Mutations in a nanobody designed against a bacterial 4Fe-4S dicluster domain-containing protein

Target sequence: MDRSTEPDAPKKTPATIAIREEWCKGCEFCVTYCPREVLAMQGSLAVAVKPEQCTRCQICVWICPDFAIKVT

Starting nanobody (VHH): QVQLVESGGGLVQAGGSLRLSCAASRRDSNGILMAWFRQAPGKEREFVAKILVKYGVTTYGDSVKGRFTISRDNAEYLVYLQMDSLKPEDTAVYYCAAIYRDYDGGYRYYFPYWGQGTQVTVSS

Here is the predicted structure of the unmutated complex.
């Protein structure tokens, strides 16, 4: 039973970052202003690439002109 | 460390207009986002409008879209909320809030800086 050694969890549990593809316009503001480099562009869509780095500061949520991002 | 001061609130009849102002004590180019929120008695705080300071890009809450306009002066230190076609349900305390570039994103709170609020009352 070697499933007891998992990635750091409780205090480092990755945030849930949801991006609504139909609302994202590819402006890149959320990528530009994320202080922990959690987000990146994949084509014209913002995606979470390092969710474990997220501090849940909500900057990307509020910077997005279209409110396409939720962080929980 | 940053003080935001709202002004321009008051009493107005339904259908009327008011213009709110938000002055920031911090006068530098590190501003990222300025926003207006409101809270009516017995209700949760509601997003009203925001402006991405560098680019002038605006977003509005659904309940005020088409009636309210957020804008800024050229120096980026004053933000306005023009409120037209006011309704009794617009009655609330209005707060401005801001995010600056040197805010450390390590906490859950969305806006580290808030004004004290200005009362808007719309009579029917």
């Amino acid at each position: 039973m070697d499933r007891s050694t998992e990635p750091d969890a409780p205090k480092k549990t990755p945030a849930t970052i949801a991006i609504r593809e139909e609302w994202c316009k590819g402006c890149e503001f959320c990528v530009t202003y994320c202080p922990r480099e959690v987000l990146a562009m994949q084509g014209s869509l913002a995606v979470a690439v390092k969710p474990e780095q997220c501090t849940r500061c909500q900057i990307c949520v509020w910077i997005c002109p279209d409110f396409a991002i939720k962080v929980t | 460390q940053v003080q935001l001061v709202e002004s321009g609130g008051g009493l107005v009849q339904a259908g009327g207009s008011l213009r709110l102002s938000c002055a920031a004590s911090r006068r530098d180019s590190n501003g990222i986002l300025m926003a207006w929120f409101r809270q009516a008695p017995g209700k949760e705080r509601e997003f009203v409008a925001k402006i991405l300071v560098k680019y002038g890009v605006t977003t509005y809450g659904d309940s005020v879209k088409g009636r309210f306009t957020i804008s800024r002066d050229n120096a980026e230190y004053l933000v306005y909320l023009q409120m037209d076609s006011l309704k009794p349900e617009d009655t609330a305390v209005y707060y401005c809030a801001a995010i600056y570039r040197d805010y450390d994103g390590g906490y859950r709170y969305y806006f580290p800086y808030w004004g004290q609020g200005t009362q808007v009352t719309v009579s029917s």

The site on the target comprised helical residues Phe29, Tyr33, Ile59, Trp62 and Ile63 and loop residues Thr55, Cys57, Gln58, Cys64, Pro65 and Phe67. In the starting complex, nanobody Leu33, Phe37, Phe47, Tyr110 and Phe111 surrounded target Trp62, while nanobody Lys50 and Thr59 hydrogen-bonded to the target backbone.

All structures and binding effects described here were predicted, and none was measured experimentally. Each mutant was compared with the template, the best design up to that point. Numbering is sequential along each chain and follows no antibody scheme, and all mutations were in the nanobody.

Mutant 1. Ile32Asp + Tyr55Lys was predicted to bind more weakly than the starting template. Ile32 in CDR1 had packed against target Tyr33 and Ile63, and Tyr55 in CDR2 against target Phe29. Charged side chains probably suited these hydrophobic partners poorly, although the mutant could not be placed reliably on the target.

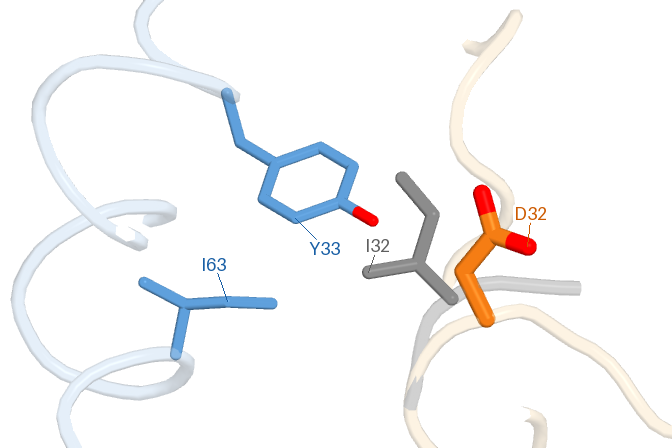
Ile32Asp overlaid on the template pose near target Tyr33 and Ile63, with the old side chain in gray, the new one in orange and target residues in blue. Only one of the repeated predictions is pictured each time, with dashes for its possible hydrogen bonds; the discussion ignores those that don't recur across predictions.

Mutant 2. With Leu33Tyr + Gly105Leu, computed binding went down. Leu33 in CDR1 had rested on target Trp62, and the backbone of Gly105 in CDR3 had hydrogen-bonded to target Thr55. Both replacements added bulk, but the binding mode was too uncertain to show whether either caused crowding.

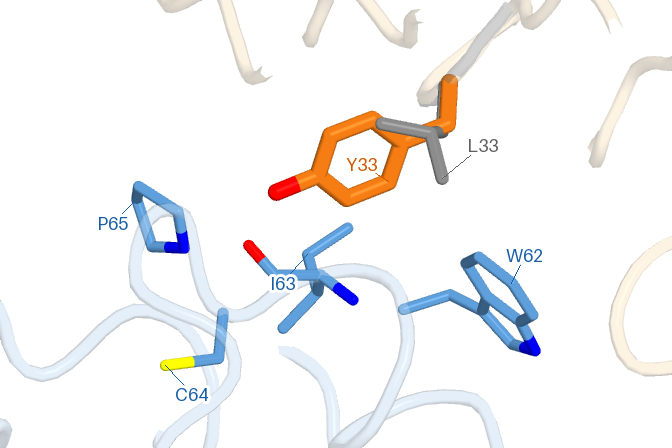
Leu33Tyr overlaid on the template pose, with target Trp62, Ile63, Cys64 and Pro65.

Mutant 3. Tyr110Phe + Phe111Leu was disfavored by the calculation, and no dependable complex emerged. Both CDR3 residues had contacted target Trp62, with Tyr110 also reaching target Gln58. Either the missing hydroxyl at 110 or the missing aromatic ring at 111 could have been responsible.

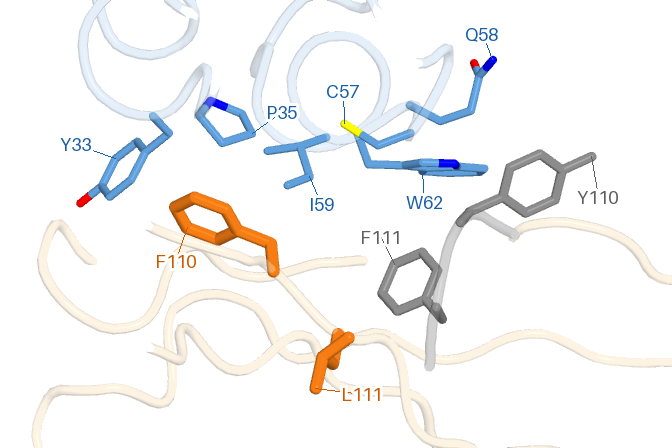
Tyr110Phe + Phe111Leu overlaid on the template pose, with target Gln58, Ile59 and Trp62.

Mutant 4. Ile32Pro + Gly105Asp gave a predicted loss and an uncertain pose. Proline restricts the backbone and may have disturbed the packing of position 32 on target Tyr33 and Ile63. Aspartate brought a charge to the position that had hydrogen-bonded to target Thr55, and the two effects could not be separated.

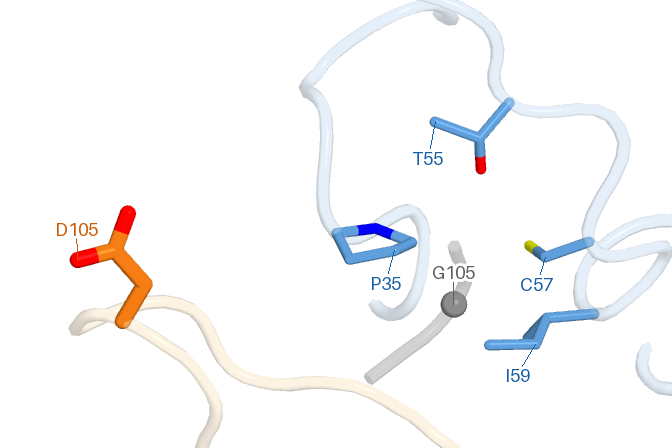
Gly105Asp overlaid on the template pose, with target Pro35, Thr55, Cys57 and Ile59.

Mutant 5. Gly105Gln + Gly106Pro left computed binding about the same. Gln105 only grazed target Cys57 in place of the hydrogen bond to target Thr55, and Pro106 gave up the faint contacts of Gly106 with both residues. Nanobody Leu33 also came away from target Trp62. Neither glycine, nor the hydrogen bond, therefore appeared essential.

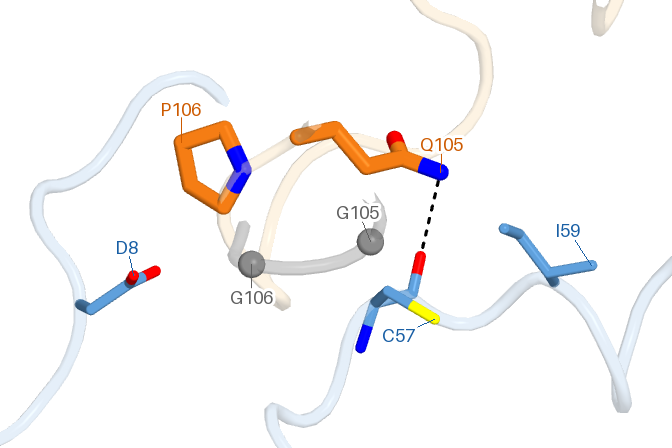
Gly105Gln + Gly106Pro, with the template overlaid on the new pose, and target Asp8, Cys57 and Ile59.

Mutant 6. The calculation disfavored Leu33Gln + Tyr103Phe. Glutamine put a polar amide where leucine had met target Trp62, while phenylalanine removed the hydroxyl from a CDR3 ring that had lain against target Ile59. A poorer hydrophobic match at 33 was plausible, but no trustworthy structure was available to check it.

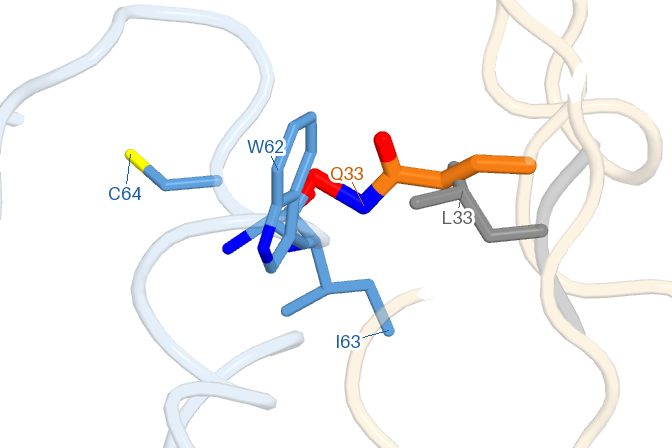
Leu33Gln beside target Trp62, Ile63 and Cys64.

Mutant 7. Computed binding went down for Leu33Met + Tyr107Met, whose placement was unresolved. Methionine kept position 33, next to target Trp62, hydrophobic but made it more flexible. Tyr107 in CDR3 had only brushed target Thr55 and Arg56, so the contacts offered no clear explanation.

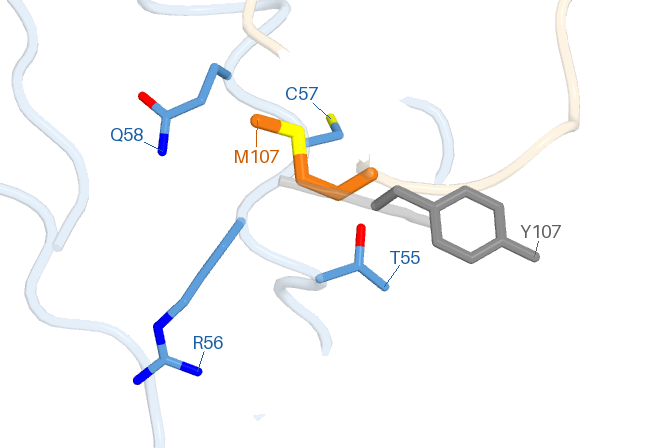
Tyr107Met overlaid on the template pose, with target Thr55, Arg56, Cys57 and Gln58.

Mutant 8. Leu33Ile + Phe111Ala was predicted to bind more weakly, with no reliable pose. Both original residues had packed against target Trp62. Isoleucine merely moved a branch, whereas alanine removed an entire ring, making it the likelier, though unproven, cause.

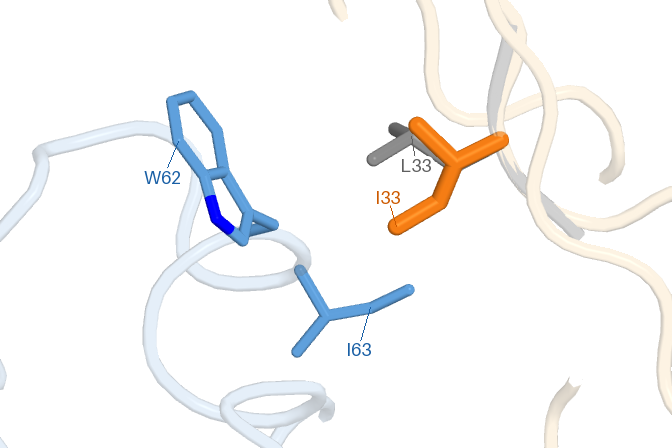
Leu33Ile overlaid on the template pose, with target Trp62 and Ile63.

Mutant 9. A predicted loss followed Arg101Ile + Phe111Leu. Arg101 in CDR3 had lain against target Tyr33, a ring well suited to a long, cationic partner, and Phe111 against target Trp62. The shorter aliphatic replacements may have covered these rings less well, but their positions could not be established.

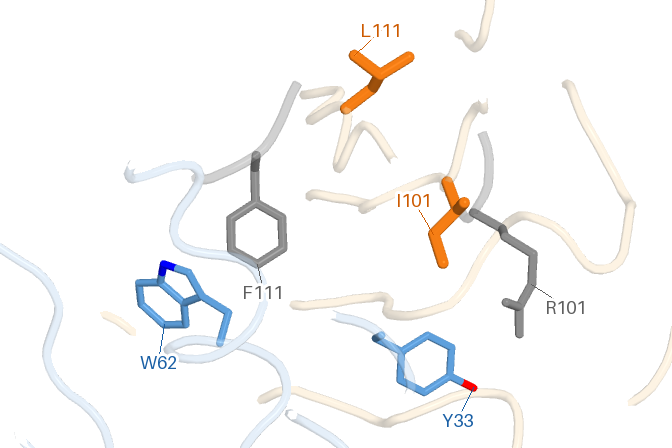
Arg101Ile + Phe111Leu overlaid on the template pose, with target Tyr33 and Trp62.

Mutant 10. Gly31Leu + Tyr110Val produced a large predicted gain and became the template. Position 31 in CDR1 made no persistent target contact before or after. Val110 kept the packing on target Trp62 but not that on Gln58, and the contacts of nanobody Leu33 with target Trp62 and of Gly105 with target Thr55 disappeared. These losses did not explain the gain. Compact valine may have let CDR3 settle better, or leucine may have steadied CDR1.

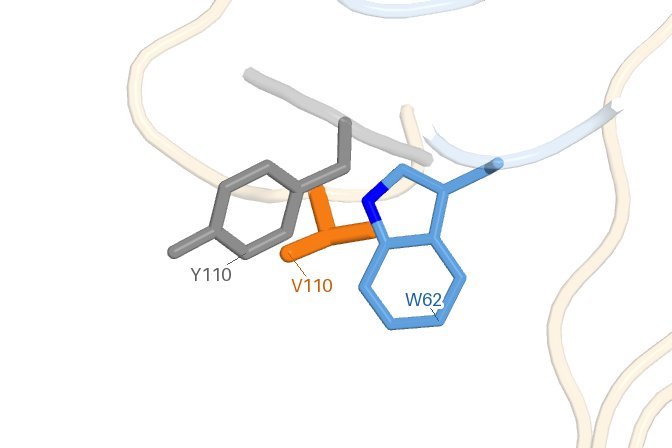
Tyr110Val beside target Trp62, with the previous template overlaid on the new pose.

Mutant 11. Ser29Asp + Leu52Ile was predicted to bind more tightly, and both mutations were carried forward. Neither serine nor aspartate at 29 in CDR1 engaged the target steadily. Ile52 in CDR2 met target Phe29 and Ile63, as leucine had, and nanobody Leu33 returned to target Trp62. The beta-branched side chain may have fitted this hydrophobic patch better, although an indirect effect of Asp29 remained possible.

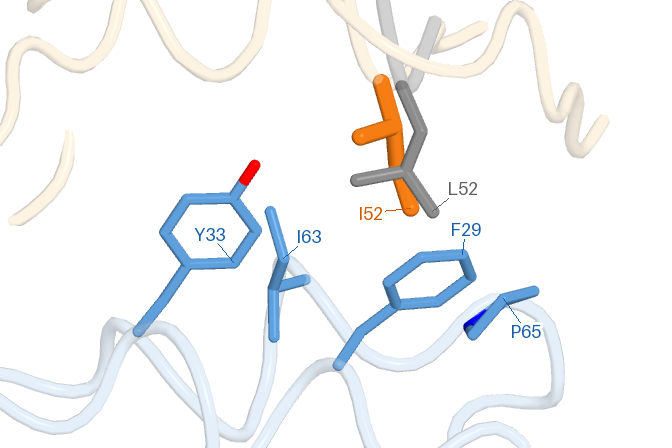
Leu52Ile among target Phe29, Tyr33, Ile63 and Pro65.

Mutant 12. With Leu33Trp + Gly105Asp, computed binding went down sharply. In the template, Leu33 had touched target Trp62 and Ile63, whereas Gly105 no longer had a lasting contact. The large indole may not have fitted at 33, but the pose was uncertain and a cost from the added charge could not be excluded.

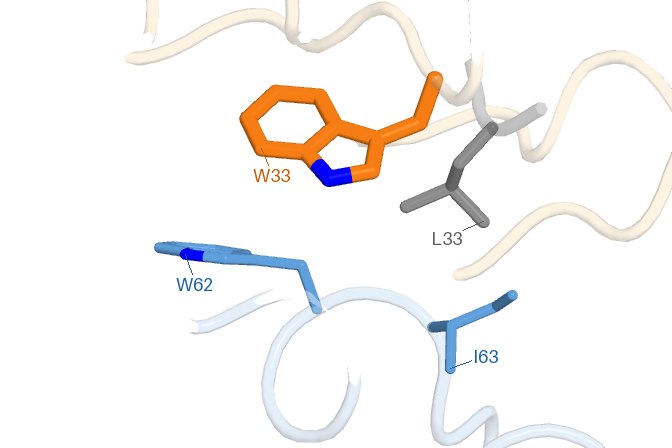
Leu33Trp beside target Trp62 and Ile63.

Mutant 13. Tyr109His + Pro112Lys was favored by the calculation and became the template. Neither CDR3 position held a steady target contact in either design. Elsewhere, nanobody Val110 gained packing on target Ile59 and nanobody Thr59 on target Pro65, while Leu33 left target Trp62. The effect was presumably indirect, perhaps an adjustment of the loop on either side of Val110 and Phe111.

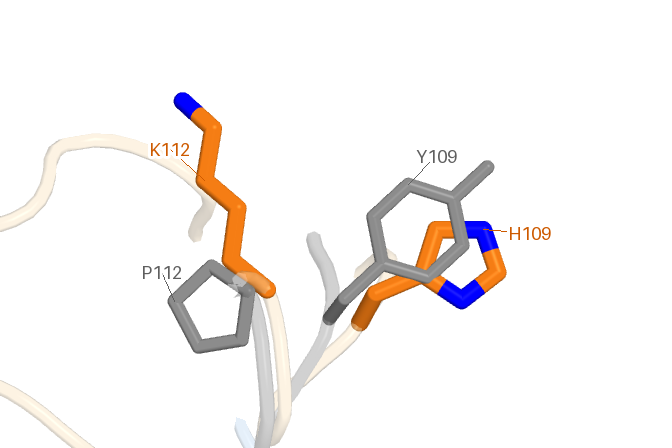
Tyr109His + Pro112Lys, with no target residue near enough to be drawn.

Mutant 14. Thr59Gly + Arg101Tyr gave a large predicted loss. Nanobody Thr59 in CDR2 had hydrogen-bonded to the backbone of target Pro65 and packed against both that residue and target Phe67. Glycine retained only a glancing contact with Pro65. Because Tyr101 still lay against target Tyr33, as arginine had, removal of the threonine side chain was the more probable cause.

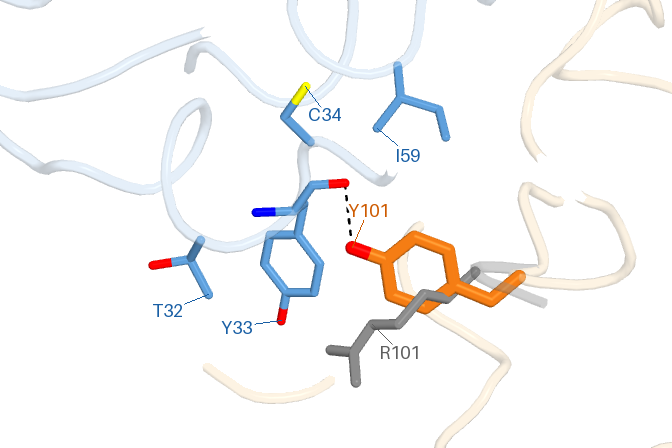
Arg101Tyr with target Thr32, Tyr33, Cys34 and Ile59.

Mutant 15. Val110Ile + Phe111Ala was strongly disfavored by the calculation. The nanobody shifted, with position 110 exchanging target Gln58 and Trp62 for Pro35 and Cys57 while keeping Ile59. Ala111 lost its hold on the target, and nanobody Leu33, Ala97 and Trp114 met target Trp62 instead. Nanobody Phe47, Lys50 and Val57 lost their packing on target Trp62, Phe67 and Pro65, respectively. The Phe111 ring may have helped fix the original orientation, though the larger residue at 110 could also have displaced it.

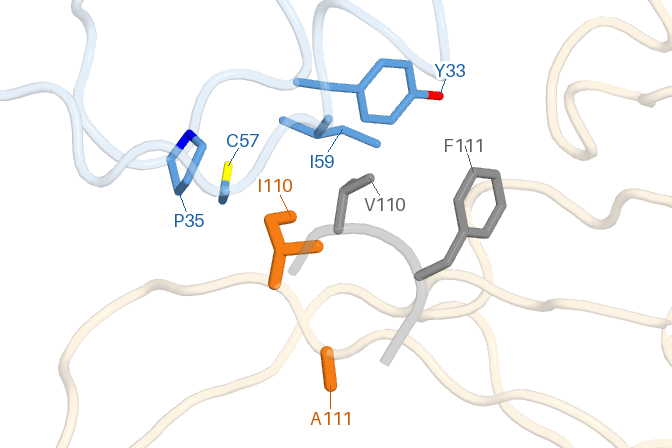
Val110Ile + Phe111Ala, with the template overlaid on the new pose, and target Tyr33, Pro35, Cys57 and Ile59.

Mutant 16. Leu33Trp + Ile52Tyr was predicted to bind much more weakly. Both original side chains had contacted target Ile63, and Ile52 had also met target Phe29. Two large rings may have overcrowded this shared patch, although no credible pose was obtained to confirm it.

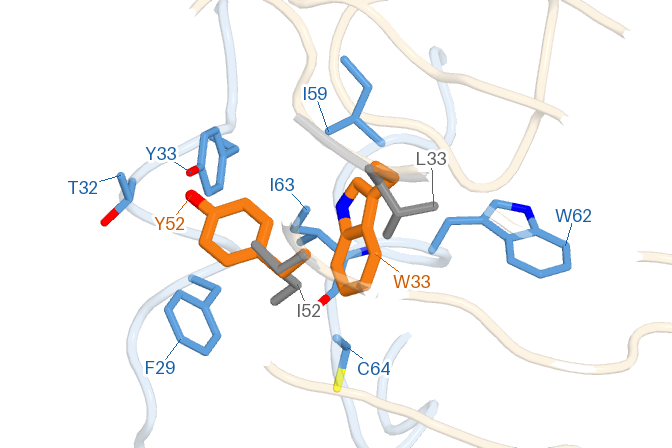
Leu33Trp + Ile52Tyr overlaid on the template pose, with target Phe29, Tyr33, Trp62 and Ile63.

The best design overall was mutant 13, carrying Ser29Asp + Gly31Leu + Leu52Ile + Tyr109His + Tyr110Val + Pro112Lys. Its interface was modelled with confidence, and it was predicted to bind much more tightly than the starting nanobody.

Final nanobody: QVQLVESGGGLVQAGGSLRLSCAASRRDDNLILMAWFRQAPGKEREFVAKIIVKYGVTTYGDSVKGRFTISRDNAEYLVYLQMDSLKPEDTAVYYCAAIYRDYDGGYRHVFKYWGQGTQVTVSS

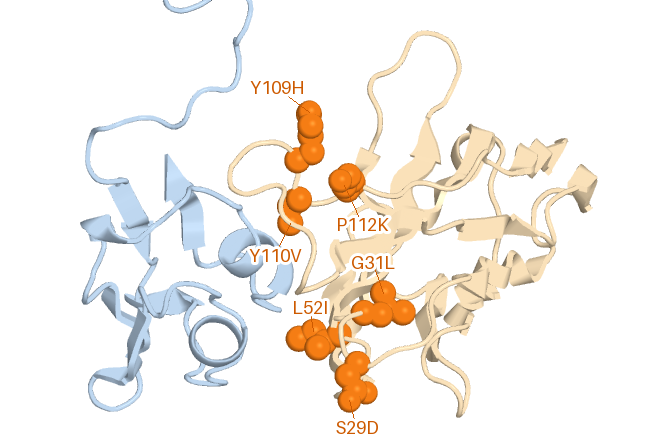
The whole final complex, with the target in pale blue, the nanobody in pale orange and side chains that differ from the start as orange spheres.

Overall, the predictions favored a largely hydrophobic surface centered on target Trp62, covered by the rings of nanobody Phe37, Phe47 and Phe111 and by a compact Val110. Polar anchoring came from nanobody Lys50, hydrogen-bonded to the backbone of target Trp62 and Cys64, and nanobody Thr59, bonded to that of target Pro65; both also packed on target Phe67. On target Phe29, Tyr33 and Ile63, the favored design placed medium-sized aliphatic side chains (nanobody Ile32, Leu33, Ile52 and Val57), together with Tyr55 and Arg101. Positions without steady contacts (29, 31, 109 and 112) accepted changes and may have helped by shaping the loops.

Because mutations always came in pairs, no single one was shown to be decisive. Within that limit, the predictions argued against charge or proline at nanobody position 32, charge at 55, large rings at 33 and 52, and shrinking Thr59 or Phe111. They also favored retaining Leu33, since every mutant that replaced it, even conservatively, showed a predicted loss.